Side-chain swaps in a minibinder against a bacterial protein phosphatase

The target was a serine/threonine protein phosphatase from Micrococcaceae. Its binding site combined a hydrophobic patch, formed by strands and a neighboring helix, with a rim of acidic residues.

Target sequence: MADDTTFPHVRGSDNEHVGYLRLSEDGRFVPIDLMWNELAGPQELTDAEALLEELGLSYLAEDWLLDVEDHPEPVKVRIREITPERITVASADYGYPADIGTPFVLPNPAPALRRA

Starting minibinder, 94 residues: SLEYRIRKARVIVRRLASQMPGADPGLLNEIRRLLEDNPNASEKDIRRMLKERFPGLSDSIISVFVLLYAFAKQNGLFGHLRMFFEELIRLANQ

Target F7, L23, F29 and L45 made up the patch, bordered by D3, D4, E25, D26, E44 and E49. The binder met this surface mainly through helices 1 and 4. Every structure and outcome here was computed, and none was measured. Each candidate was made from, and compared with, the best design so far, called the reference.

1. L67F, in helix 4, was predicted to strengthen binding greatly. The leucine had touched target F7 and F29; phenylalanine kept both and also reached L45. The larger aromatic side chain probably filled the patch better, outweighing contacts lost between binder R47 and target T46 and between binder S63 and target F29. This candidate became the reference.

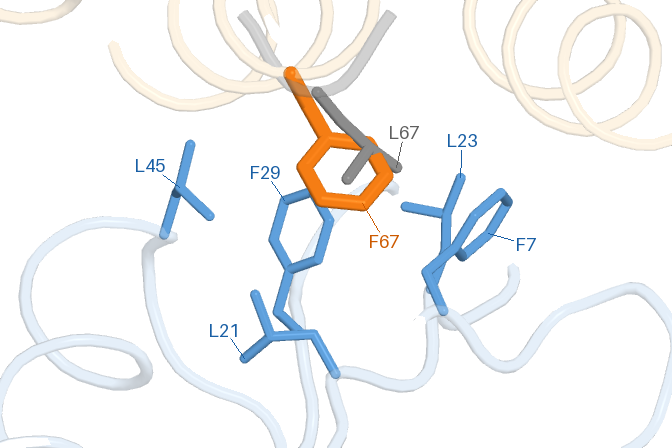
L67F beside target F7, F29 and L45, with the old side chain gray, the new one orange and target residues blue. Each close-up shows one of several predicted models, with close polar atoms joined by dashes; the discussion ignores those that don't recur across predictions.

2. R47L in helix 3 and S63D in helix 4 together scored above the reference. Position 47 only grazed the target before and after. Serine 63 had brushed target E44 and L45, whereas aspartate rested against L45 and hydrogen-bonded to its backbone. Binder R15 also gained a backbone hydrogen bond to target L23, and binder S60 met target G27, although binder D59 came near the similarly charged target E44. The new bonds plausibly helped, but neither swap was tested alone. Both were carried forward.

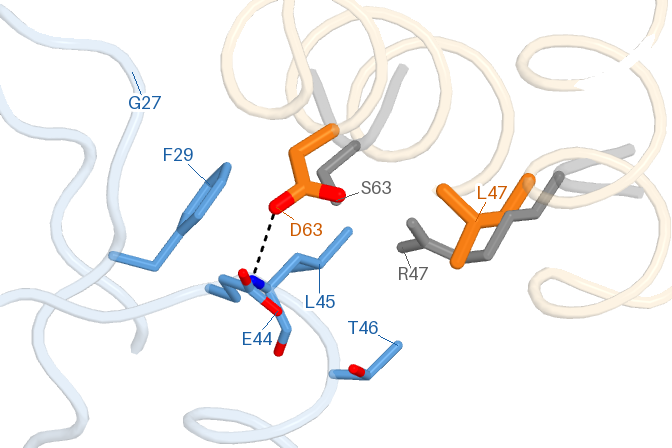
S63D and R47L near target E44, L45 and T46.

3. With Q19S in helix 1 and V64I in helix 4, predicted affinity was about the same. Serine gave up glutamine's faint contacts with the target's E25 to G27 stretch. Isoleucine kept valine's contact with target G27 but lost L23. These differences apparently cost little, and the reference was retained.

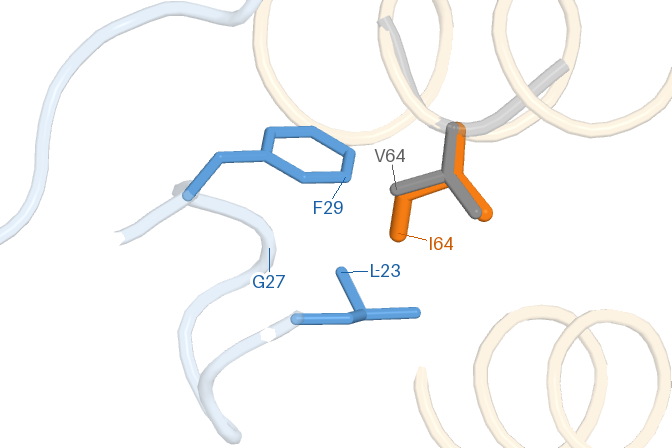
V64I near target L23, G27 and F29.

4. D63F was predicted to be severely damaging. Aspartate had accepted a hydrogen bond from the backbone of target L45, which phenylalanine cannot do, and the ring may also have been too bulky there. The candidate could not be placed reliably on the target, so this explanation remained an inference. D63 stayed.

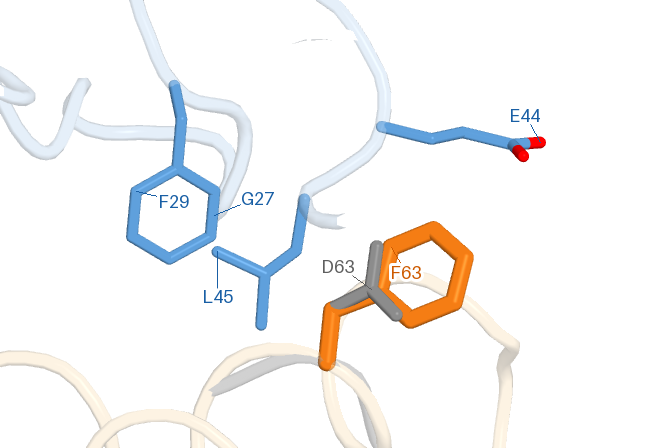
D63F laid onto the reference pose, near target F29, E44 and L45.

5. I12F, in helix 1, scored far below the reference. Isoleucine had touched target F7, and phenylalanine reached L23 as well. Meanwhile binder V64 lost target L23, and binder F67 gained target L21. The ring may have crowded its neighbors, though the contacts alone did not explain so large a drop. The swap was discarded.

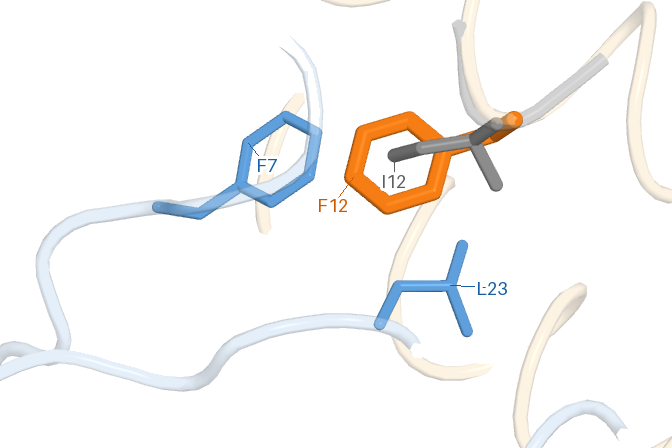
I12F beside target F7 and L23.

6. F71Y, in helix 4, was predicted to be tolerated, with no clear gain. Both rings lay against target F7, and tyrosine's hydroxyl found no new target partner. The shared aromatic ring seemed sufficient for this contact, and the reference kept F71.

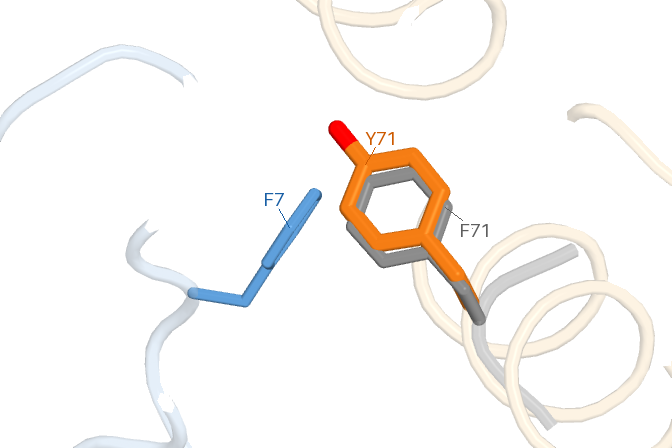
F71Y beside target F7.

7. Combining K8W in helix 1 with V64N was predicted to diminish binding sharply. Lysine had leaned on target F7 and hydrogen-bonded to the backbones of D3, D4 and T6, while valine had touched target L23 and G27. No dependable model of the new complex emerged. Tryptophan probably could not reproduce lysine's bonds, and asparagine brought a polar group to a hydrophobic contact. Either could have been responsible, and neither was kept.

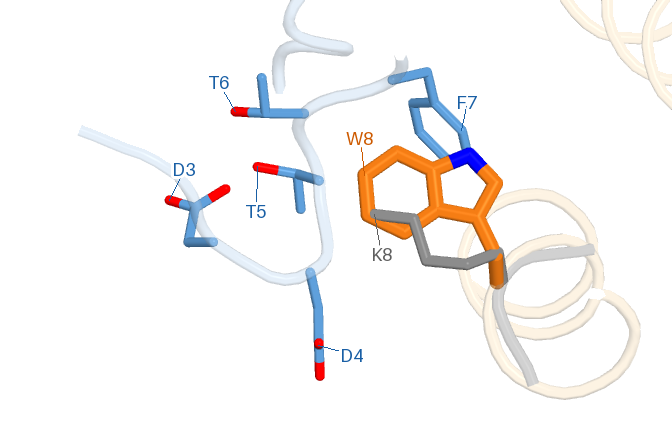
K8W laid onto the reference pose, near target D3, D4, T6 and F7.

8. Predicted affinity was far lower with I12L and F67L. Both original side chains had touched target F7, with binder F67 also spanning target F29 and L45, but the candidate's placement was too uncertain to read new contacts. Reversing the first candidate's swap could account for the loss, leaving the effect of I12L unknown. The reference stood.

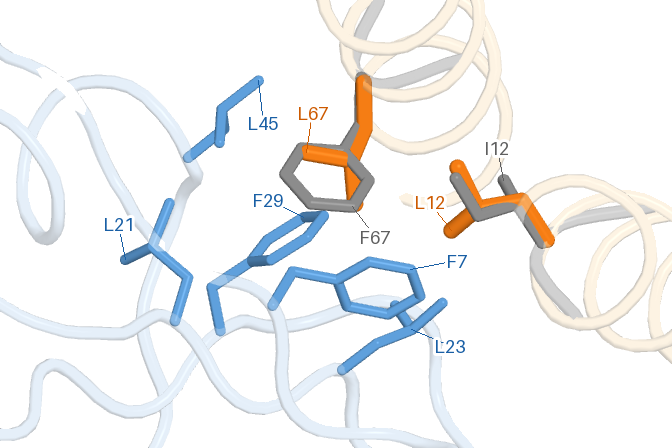
F67L and I12L laid onto the reference pose, near target F7, F29 and L45.

9. R15E and Q19L, both in helix 1, scored about level with the reference. Glutamate preserved arginine's contacts with target L23 and E25, and traded backbone hydrogen bonds to L23 and S24 for one to G27. Leucine settled against target D26, which glutamine had only skimmed. Reversing a charge beside an acidic loop brought no evident penalty, although the two swaps could have offset each other. This candidate was not adopted.

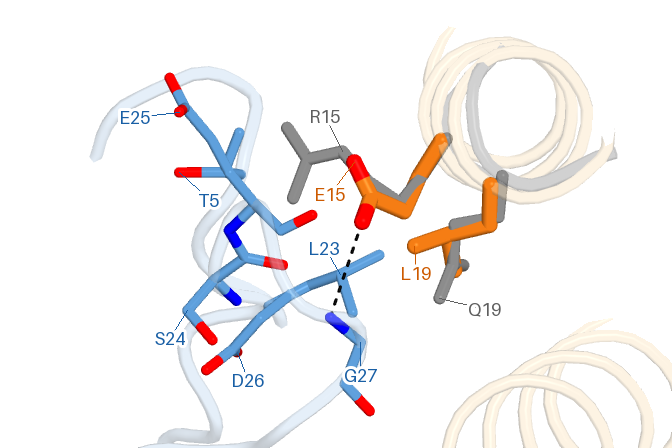
R15E and Q19L along target L23 to G27.

10. Pairing Q19L with A70K in helix 4 was predicted to boost binding. Leucine again lay against target D26, and lysine formed a salt bridge with target E49, where alanine had made no lasting contact. Binder S60 gained a backbone hydrogen bond to target D26, while binder K8 lost its bond to target D3. Since Q19L had brought no net gain alongside R15E, the salt bridge was the likelier cause, but A70K was never tested alone. This candidate became the reference.

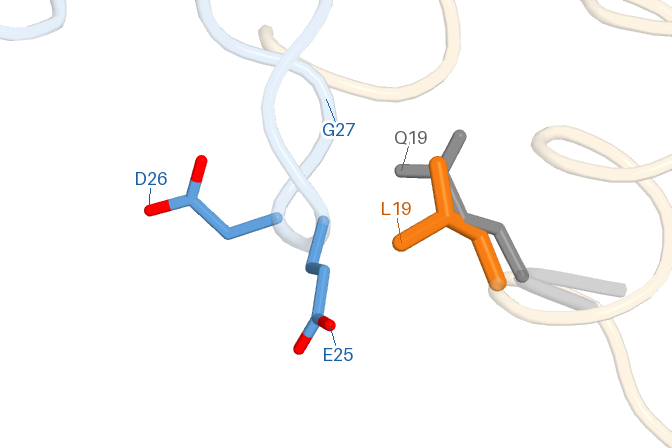
Q19L beside target E25, D26 and G27.

11. S60T, in helix 4, left predicted affinity essentially unchanged. Threonine stayed against target G27 but lacked serine's hydrogen bond to the D26 backbone, while binder I12 picked up target L23. That bond appeared dispensable or easily compensated. The reference kept S60.

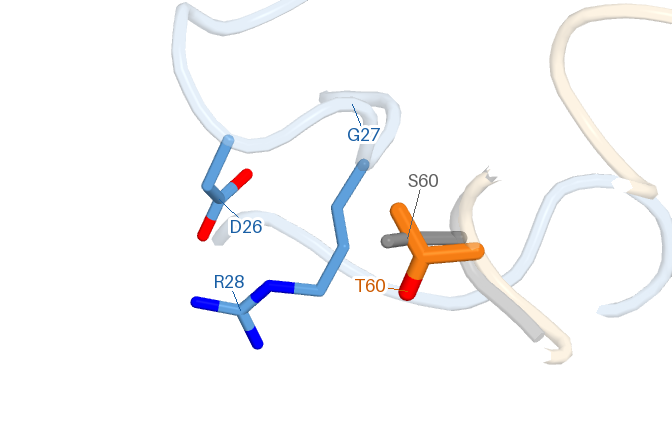
S60T near target D26, G27 and R28.

12. R14L in helix 1, together with F67D, was predicted to weaken binding drastically. Arginine had made only glancing contact with target D4, whereas phenylalanine had sat among target F7, F29 and L45. The candidate had no trustworthy bound arrangement. Putting a charge into the hydrophobic patch was the more plausible cause, though a contribution from R14L could not be excluded. Both swaps were dropped.

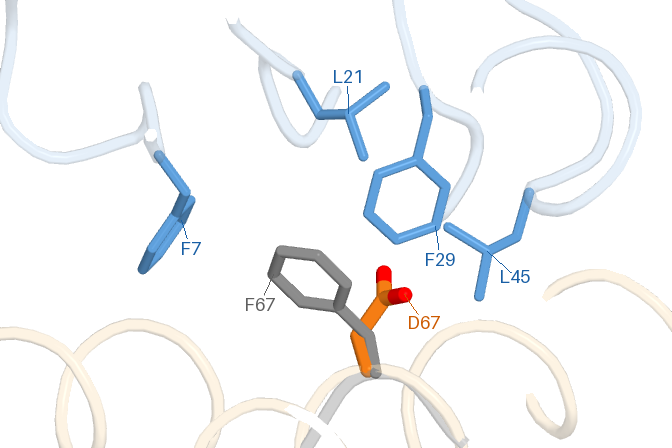
F67D laid onto the reference pose, near target F7, F29 and L45.

13. The candidate carrying K8F and L19A scored far below the reference. Phenylalanine touched target D4 and F7 but lacked lysine's backbone hydrogen bonds to D4 and T6. Alanine no longer reached target D26, and binder S60 lost its bond to that residue. As with K8W, losing lysine's amino group may have been costly, but again a second swap clouded the comparison. The reference was retained.

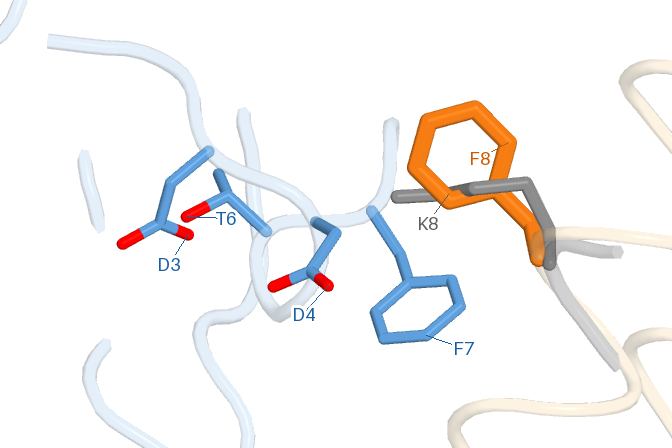
K8F near target D4, T6 and F7.

14. R15T with S60A was predicted to be tolerated, scoring about the same as the reference. Threonine kept only target L23, giving up arginine's contacts with S24 and E25. Alanine still touched target G27. The hydrogen bonds to the target's S24 and D26 backbones both disappeared, suggesting that they contributed little. Neither swap was carried forward.

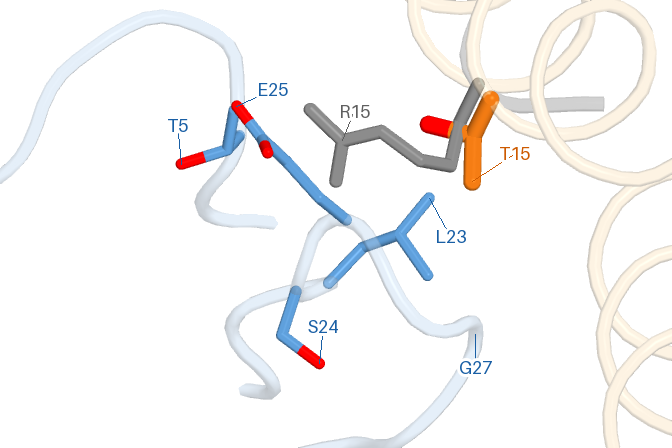
R15T near target L23, S24 and E25.

15. Predicted affinity was lower for V11R in helix 1 combined with F67V. Valine 11 had touched target D4, T5 and F7; arginine kept only D4, forming a salt bridge with it. Valine at 67 retained target F29 and L45 but missed F7. Binder K8 also exchanged its hydrogen bond to target D4 for simple contact. Reduced coverage of target F7 probably hurt, perhaps cushioned by the salt bridge. The candidate was set aside.

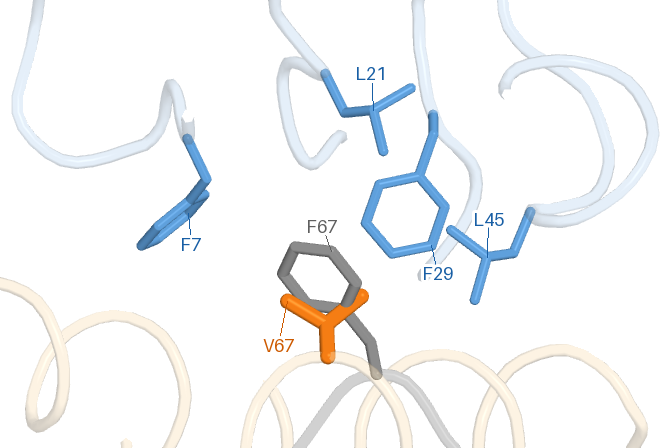
F67V near target F7, F29 and L45.

16. E43Q, in helix 3, scored on a par with the reference. Glutamate had sat near the negative charge of target E49, and glutamine replaced that repulsion with a hydrogen bond. The contacts did not explain why this brought no gain. The reference remained unchanged.

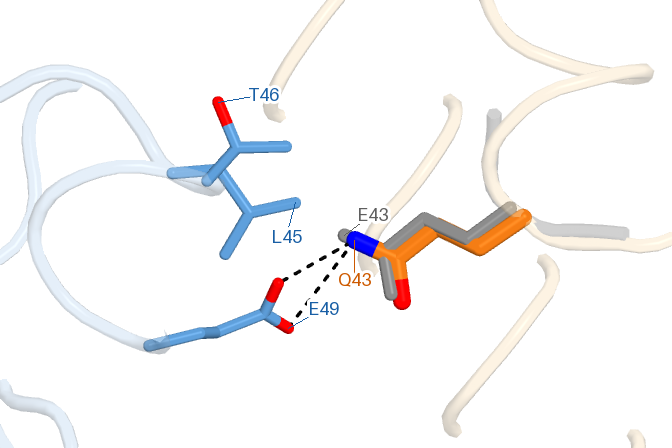
E43Q near target L45, T46 and E49.

The best design overall was candidate 10, which carried Q19L, R47L, S63D, L67F and A70K. It scored far above the starting design, and its interface was predicted with confidence.

Final sequence: SLEYRIRKARVIVRRLASLMPGADPGLLNEIRRLLEDNPNASEKDILRMLKERFPGLSDSIIDVFVFLYKFAKQNGLFGHLRMFFEELIRLANQ

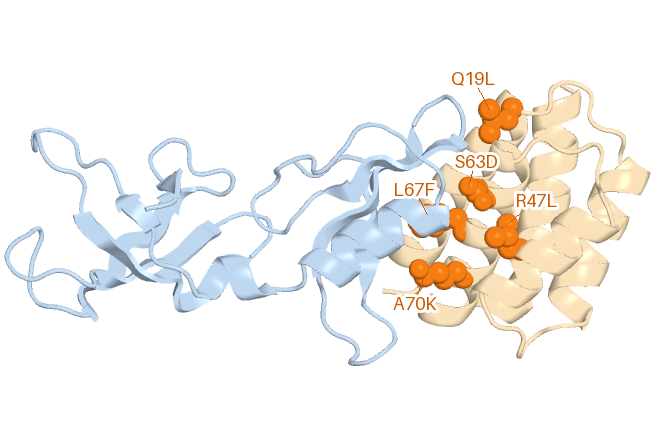
The final complex, with the target pale blue, the binder pale orange and side chains that differ from the start as orange spheres.

For this target, the predictions favored close hydrophobic coverage of F7, F29 and L45, above all by phenylalanine at binder position 67. Leucine there scored far lower, and candidates containing valine or aspartate also lost ground. Around target F7, the best design used valine at binder position 11, isoleucine at 12 and phenylalanine at 71, where tyrosine served about equally well.

At the rim, the favored binder combination was lysine at 8 and aspartate at 63 for hydrogen bonds to the target backbone, lysine at 70 opposite target E49, and leucine at 19 against target D26, although this evidence came mostly from paired swaps. Binder positions 15, 43 and 60 were permissive, and 64 accepted valine or isoleucine. The predictions argued against bulky rings at binder positions 12 and 63, and probably against an aromatic residue at 8 or a small or charged one at 67.